Client: The site includes an arginine at the very end of the target chain. The target is KhpA, an RNA-binding protein from Clostridia, or possibly one domain of it: MADLNKLLTDISRSIVDDPDGVTVTEISNENGTVCFELNVSENDVGKVIGRHGRIAKAIRMVMKAAASTEGKRVSVDIR

My starting antibody Fv, numbered sequentially along each chain, is: VH: QVQLQQSGAELVRPGTSVKISCKASGYLLLGLPIGWVKQRPGHGLEWIGDIIIVDGETNYNEKFKGKATLTADTSSSTAYMQLSSLTSEDSAVYFCATWFRPNVYWGQGTTLTVSS VL: DIQMTQSSSSFSVSLGDRTTITCKASEDIKNRLAWFQQKPGNAPRLLISGGSTLLTGVPSRFSGSGSGKDYTLSITSLQTEDVATYYCQQDRKRPYTFGGGTKLEIK

This is the structural model for those sequences.
Amino acid sequence: MADLNKLLTDISRSIVDDPDGVTVTEISNENGTVCFELNVSENDVGKVIGRHGRIAKAIRMVMKAAASTEGKRVSVDIR
Amino acid sequence: QVQLQQSGAELVRPGTSVKISCKASGYLLLGLPIGWVKQRPGHGLEWIGDIIIVDGETNYNEKFKGKATLTADTSSSTAYMQLSSLTSEDSAVYFCATWFRPNVYWGQGTTLTVSS
Amino acid sequence: DIQMTQSSSSFSVSLGDRTTITCKASEDIKNRLAWFQQKPGNAPRLLISGGSTLLTGVPSRFSGSGSGKDYTLSITSLQTEDVATYYCQQDRKRPYTFGGGTKLEIK
Repeated sequence: MADLNKLLTDISRSIVDDPDGVTVTEISNENGTVCFELNVSENDVGKVIGRHGRIAKAIRMVMKAAASTEGKRVSVDIR
Repeated sequence: QVQLQQSGAELVRPGTSVKISCKASGYLLLGLPIGWVKQRPGHGLEWIGDIIIVDGETNYNEKFKGKATLTADTSSSTAYMQLSSLTSEDSAVYFCATWFRPNVYWGQGTTLTVSS
Repeated sequence: DIQMTQSSSSFSVSLGDRTTITCKASEDIKNRLAWFQQKPGNAPRLLISGGSTLLTGVPSRFSGSGSGKDYTLSITSLQTEDVATYYCQQDRKRPYTFGGGTKLEIK
């Protein structure tokens, strides 16, 4: 079973220029939904969002798939 | 270049519905939550919910479930809020807003007047 | 839900004076606190993020402080353009609630 925090962290570190600037914080875990906040260095924000939000969408899709194998829902906020 | 542009003022009758739009300019905004905020005179600011345009994912303040429905159209880069079963309590200015670090960008506001 | 309480709905303050607006959260919000200024007819404007980080372009007479549940916006040497309503908002977790607002007025 993949740790959802570790998964989001590993994906994000693979995308950014400053992997050490990546922080994933669990904001809440209620009603079968886990909410994460993803922080990256300011210069990396555009890399995790992507043109037209496409990278952010892909990250959210992967996280939803991983969470669903454990019967959970996940939300990711990029800050 | 980041801008949120809202549809114009609405004057409507009680019991009807209205749909307010918020067009996002800025190629990164489609991946960020677009929030909706209500402001009535004397009642301050209330967060209604948010939506991510690119995937349609929504979060609602429980107080507004059943009143507000958030949708989006990716091709037009537009978020929508529909308010149903309108009463005088729904008369307010409605804003869309998005956090795009380091700032928060706000639409200009849409005034809704519900009048007999 | 996290409740946000601003201690006063209005202040009357003399020009040039210092004023302080407080905001209390019902639980620890880990510095996830923003201060907004709003003038009539306009959308809110971000002044302070993260409890204490001043946004570029905001006058240095504004400052934010606090941690945990208790946060403060300070305005030193009040100017006429500072007459407005001030709101705090937590963005720690949804719903992202606002304080009730504090209107600053000139004596």

What lies around that arginine?

Consultant: That is target Arg79, which faces heavy-chain CDR-H3 and light-chain CDR-L3. CDR-H1 covers the target's Ile49 to His52, and CDR-H2 meets Lys57, Arg60 and Lys64. All structures and outcomes here are computed, and none is measured.

Client: How does light-chain R92Y fare?

Consultant: It is superior by the score and becomes the baseline. Arg92 only grazes target Ile27, whereas tyrosine rests against it. An aromatic ring probably suits that hydrophobic strand residue better than a charged group does.

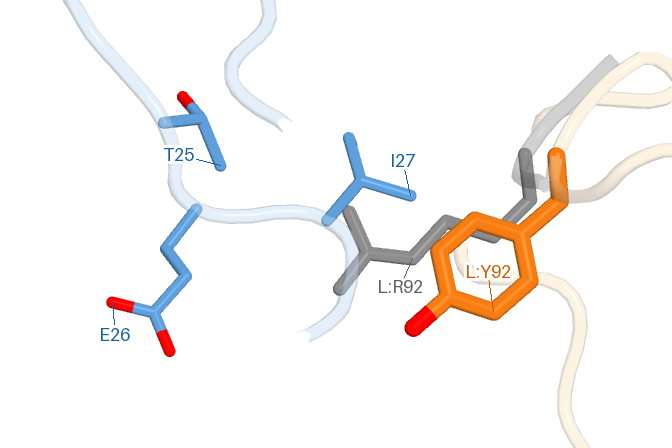
Light-chain R92Y near target Thr25, Glu26 and Ile27, with the old side chain gray, the new one orange and the target blue. In every panel, a dashed line is a polar contact in that particular model; the discussion ignores those that don't recur across predictions.

Client: What about heavy-chain W99D + light-chain R32H?

Consultant: The pair is computed to be strongly unfavorable. The antibody docks differently: Asp99, replacing a tryptophan that brushes target Arg79, pairs with Arg51 and Arg54. Light-chain position 32 trades its salt bridge to target Glu37 for contact with His52. Neither mutation can be blamed alone.

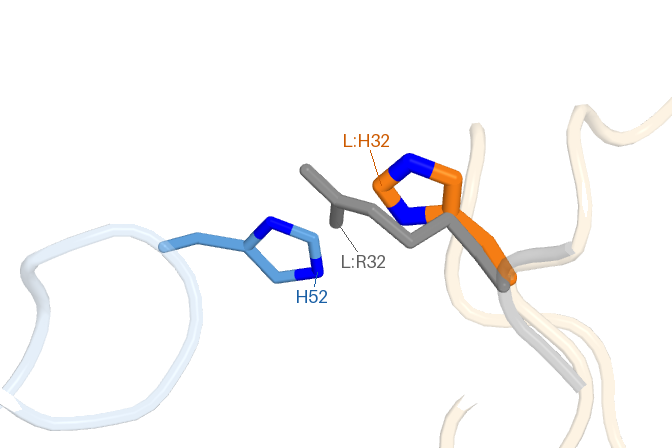
Light-chain R32H by target His52, with the old binder laid onto the new pose.

Client: And heavy-chain L32Y?

Consultant: This variant is far superior by the score and is carried forward. Leucine reaches only target Ile49, while tyrosine spans Val45, Ile49, Ile78 and Arg79, apparently filling a largely hydrophobic space between helix and strand. Heavy-chain Tyr27 also settles onto Ile49 and Gly50, and Leu30 onto Gly53, although the loop gives up hydrogen bonds to His52 and Arg60.

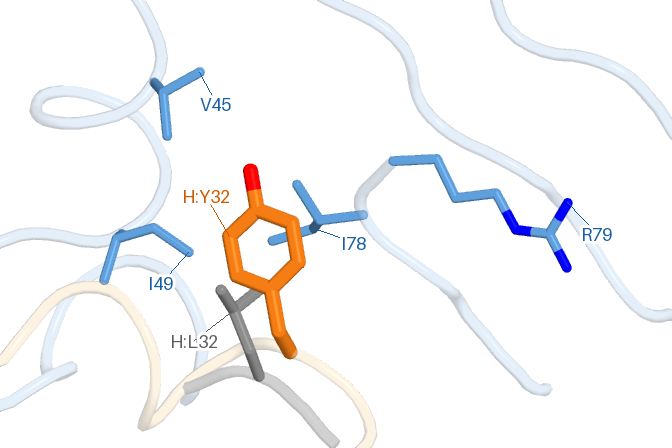
Heavy-chain L32Y among target Val45, Ile49, Ile78 and Arg79.

Client: In the same loop, heavy-chain L28Y + L30Q?

Consultant: Together they are inferior by the score. Tyr28 adds target Gly46 and Gly50 to leucine's Ile49 contact, and Gln30 keeps His52 but loses Gly53. Those hydrogen bonds return, yet heavy-chain Tyr27 leaves Ile49 and Gly50, and Tyr32 leaves Ile78. The lost packing may matter more.

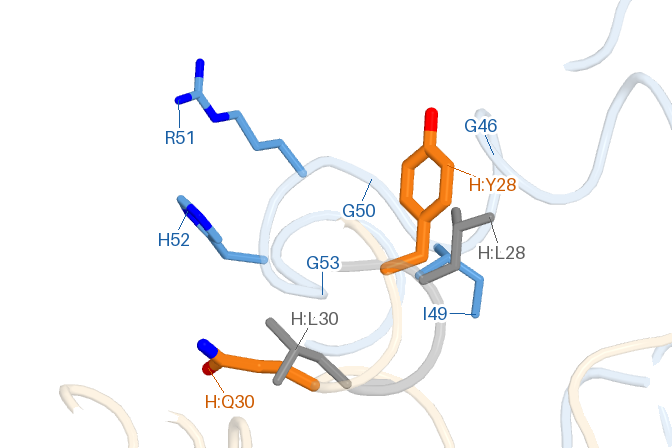
Heavy-chain L28Y + L30Q beside target Gly46 and Ile49 through Gly53.

Client: Suppose the pair is heavy-chain L30Q + P102D?

Consultant: That is computed to be very unfavorable. Leu30 lies on target His52 and Gly53, while Pro102 in CDR-H3 has no consistent contact. The variant cannot be placed reliably, so contacts offer no explanation.

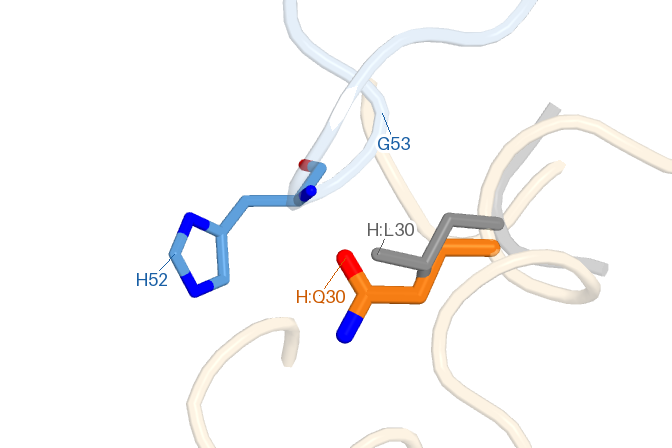
Heavy-chain L30Q near target His52 and Gly53, with the variant laid onto the earlier pose.

Client: What does heavy-chain L28Y do alone?

Consultant: By the score it is far inferior. The ring again extends from target Ile49 to Gly46 and Gly50, while heavy-chain Tyr27 loses Ile49 and Gly50, and Leu30 loses Gly53. The bulkier residue seems to displace its neighbors.

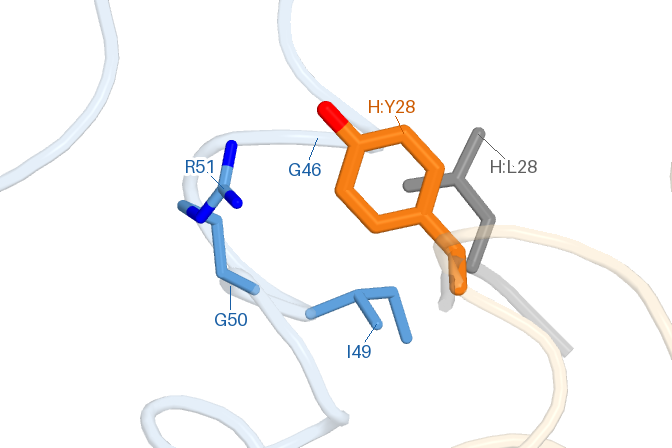
Heavy-chain L28Y by target Gly46, Ile49, Gly50 and Arg51.

Client: And heavy-chain L28Y + W99R?

Consultant: This combination is computed to be unfavorable. Tyr28 takes the same place, and its neighbors lose the same contacts. Neither tryptophan nor arginine at 99 touches the target steadily, so contacts don't explain why the drop is smaller than with L28Y alone.

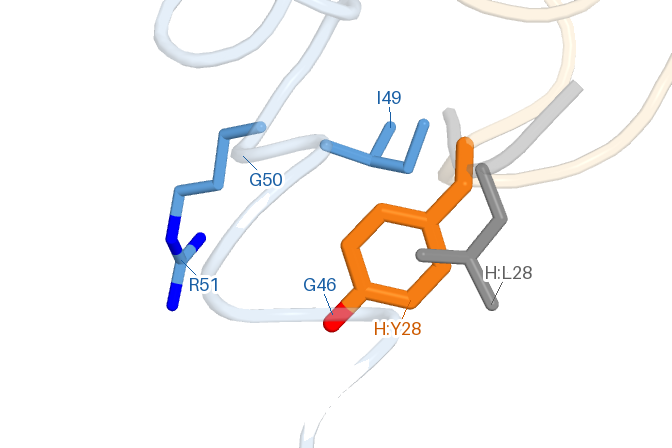
Heavy-chain L28Y, from the paired variant, beside target Gly46, Ile49, Gly50 and Arg51.

Client: How about heavy-chain Y32P + light-chain K93Y?

Consultant: The variant is far inferior by the score, with no dependable placement on the target. It removes the ring spanning target Val45, Ile49, Ile78 and Arg79, and a lysine lying on Ile27. Proline could also distort CDR-H1, but the two effects can't be separated.

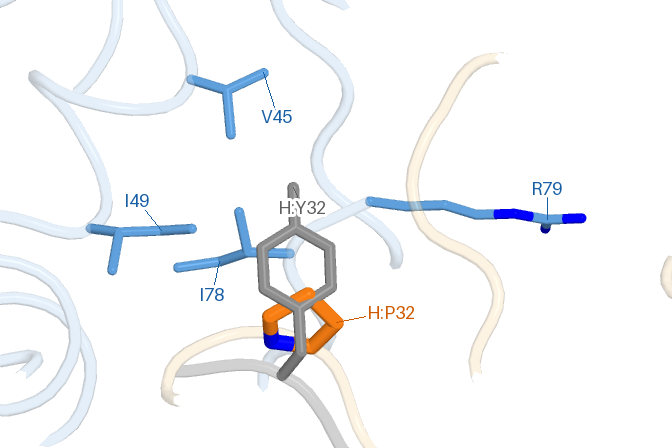
Heavy-chain Y32P with target Val45, Ile49, Ile78 and Arg79.

Client: In CDR-H3, what comes of heavy-chain R101L?

Consultant: It is computed to be highly unfavorable. Arginine hydrogen-bonds to the backbone of target Val40, whereas leucine simply leans on Arg79. That loop backbone likely needs a long hydrogen-bond donor, which leucine cannot supply.

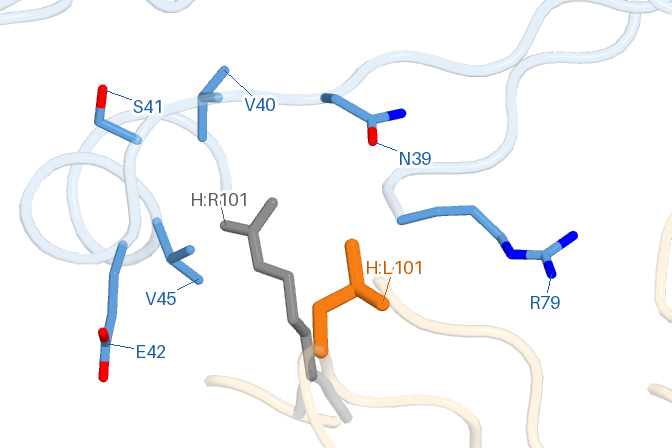
Heavy-chain R101L near target Asn39 through Glu42, Val45 and Arg79.

Client: Next door, heavy-chain F100V?

Consultant: By the score, this is far inferior to the baseline. Phenylalanine just skims target Val45, and valine makes no lasting contact. Heavy-chain Tyr32 also loses Val45, so the phenyl ring may support the surrounding packing more than its own light touch suggests.

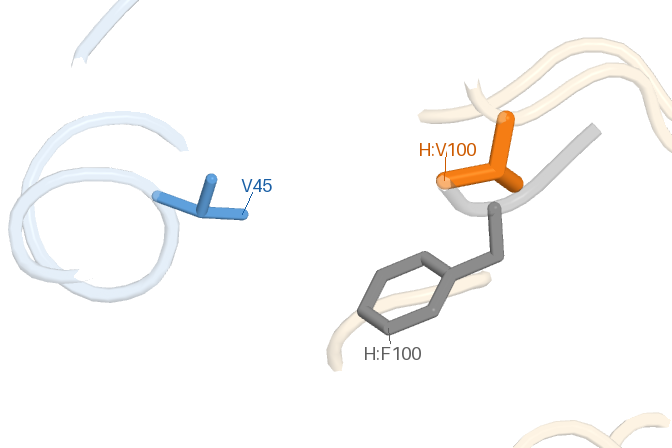
Heavy-chain F100V beside target Val45.

Client: What about heavy-chain L30Q by itself?

Consultant: The mutation is computed to be unfavorable. Glutamine retains target His52 but not Gly53, while heavy-chain Tyr27 slips off Ile49 and Gly50, and Tyr32 off Ile78. Nonpolar leucine appears to seat the loop better.

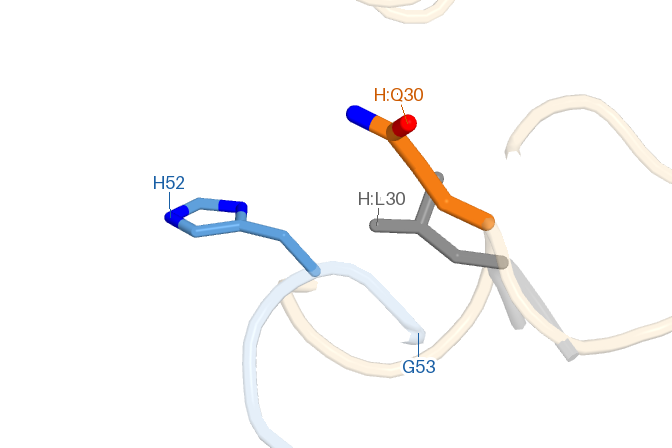
Heavy-chain L30Q with target His52 and Gly53.

Client: And heavy-chain F100I + R101E?

Consultant: They are far inferior by the score, and no trustworthy pose emerges. The ring near target Val45 goes, as does the donor to the Val40 backbone. Glutamate might also be repelled by nearby target Glu42, though that is conjecture.

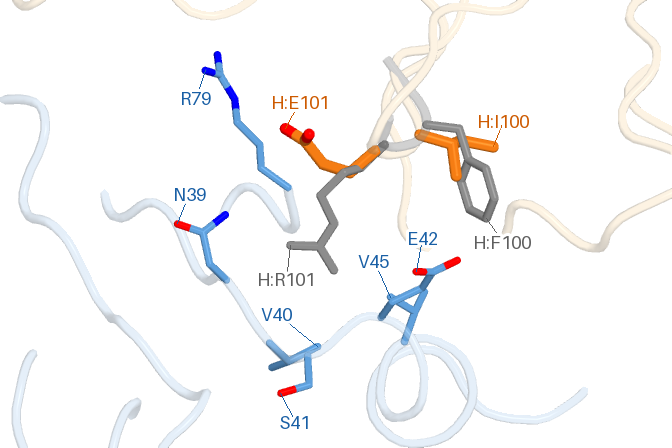
Heavy-chain F100I + R101E near target Val40, Glu42, Val45 and Arg79, with the variant laid onto the earlier pose.

Client: How does heavy-chain L30E compare?

Consultant: It is computed to be unfavorable. Glutamate keeps target His52 and adds a hydrogen bond to it, but loses Gly53, and heavy-chain Tyr27 comes away from Ile49, Gly50 and Arg51. As with glutamine, polarity here seems to cost packing.

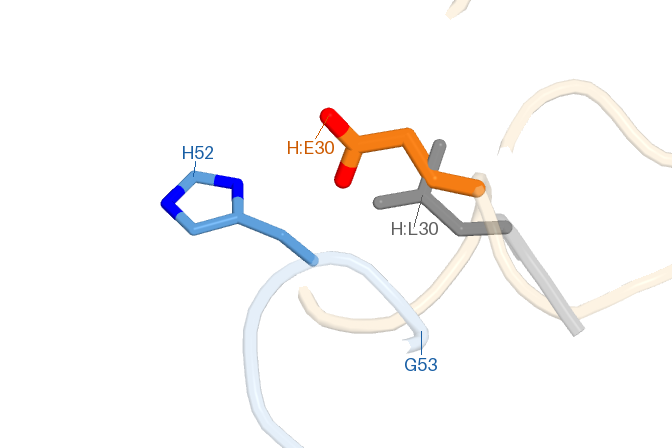
Heavy-chain L30E against target His52 and Gly53.

Client: What happens with heavy-chain W99R + P102D?

Consultant: This pair is superior by the score, so both enter the baseline. Neither old residue contacts the target steadily, nor does Asp102, and Arg99 sits near the like charge of target Arg79. The benefit may be indirect: heavy-chain Arg101 now packs against Val45 and Arg79 and hydrogen-bonds to the latter's backbone, although light-chain Asp91 loses a hydrogen bond to Arg79. Neither mutation appears alone, so the credit stays with the pair.

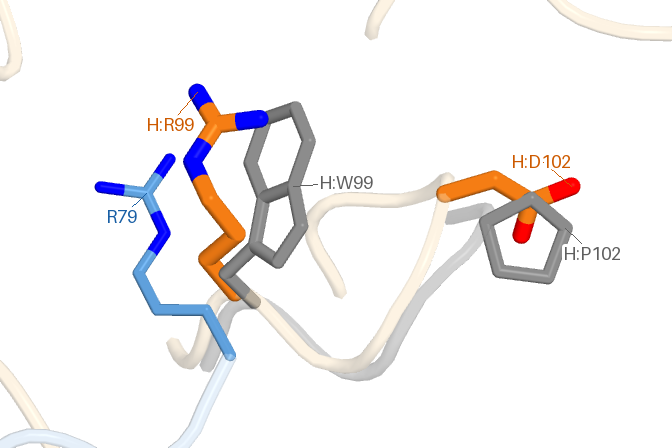
Heavy-chain W99R + P102D near target Arg79.

Client: Back in CDR-H1, heavy-chain Y27W?

Consultant: It is about level by the score, and tyrosine stays. Tryptophan keeps target Ile49, Gly50 and Arg51 and adds Gly46. Either ring seems able to cover this glycine-rich surface.

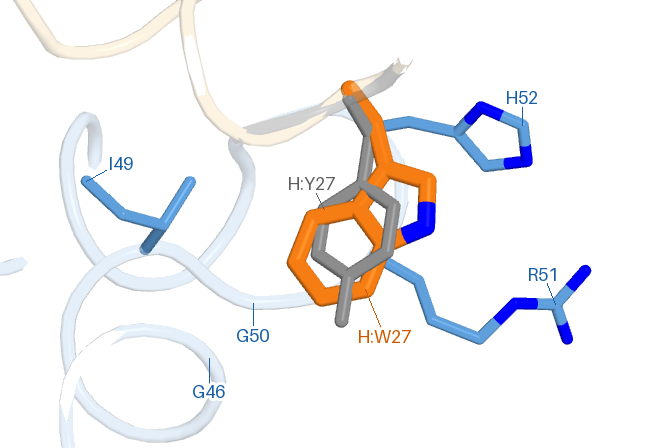
Heavy-chain Y27W along target Gly46 and Ile49 through His52.

Client: And heavy-chain Y32V?

Consultant: That is computed to be unfavorable. Valine holds on to target Ile78 but gives up Val45, Ile49 and Arg79. Like the original leucine, it is probably too small to bridge them.

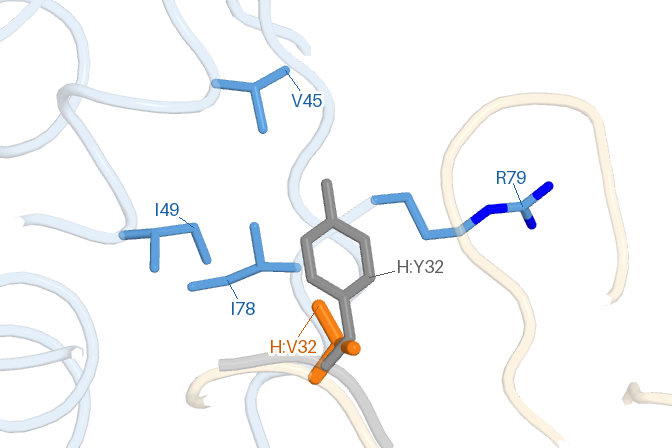
Heavy-chain Y32V among target Val45, Ile49, Ile78 and Arg79.

Client: Which design comes out best overall?

Consultant: The one carrying light-chain R92Y and heavy-chain L32Y + W99R + P102D. It is far superior to the start by the score, with a confidently predicted interface. Its sequence is: VH: QVQLQQSGAELVRPGTSVKISCKASGYLLLGYPIGWVKQRPGHGLEWIGDIIIVDGETNYNEKFKGKATLTADTSSSTAYMQLSSLTSEDSAVYFCATRFRDNVYWGQGTTLTVSS VL: DIQMTQSSSSFSVSLGDRTTITCKASEDIKNRLAWFQQKPGNAPRLLISGGSTLLTGVPSRFSGSGSGKDYTLSITSLQTEDVATYYCQQDYKRPYTFGGGTKLEIK

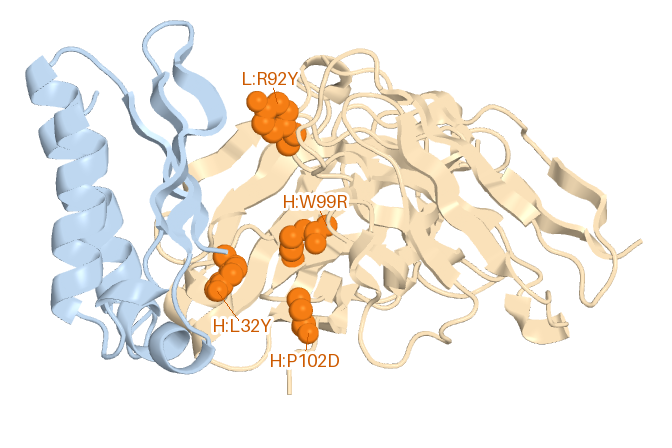
The final complex, with the target pale blue, the binder pale orange and side chains that differ from the start as orange spheres.

Client: So what does this target want?

Consultant: The predictions favor covering target Val45, Ile49 and Ile78 with tyrosine at heavy-chain 32, backed by Phe100. Along CDR-H1, they favor an aromatic at 27 and leucines at 28 and 30. Heavy-chain Arg101 supplies hydrogen bonds to the target backbone and a salt bridge to Glu42, with Arg99 and Asp102 favored as a pair. Light-chain Tyr92 covers target Ile27.

Complementary charges surround this core, though none of these is varied alone. Heavy-chain Asp55 and Glu57 meet target Arg60 and Lys64, while light-chain Arg32, Asp91, Lys93 and Arg94 meet Glu37, Arg79, Glu30 and Asp77, respectively.

On the heavy chain, the predictions argue against smaller side chains at 32 or 100, tyrosine at 28, polar residues at 30, and giving up arginine at 101.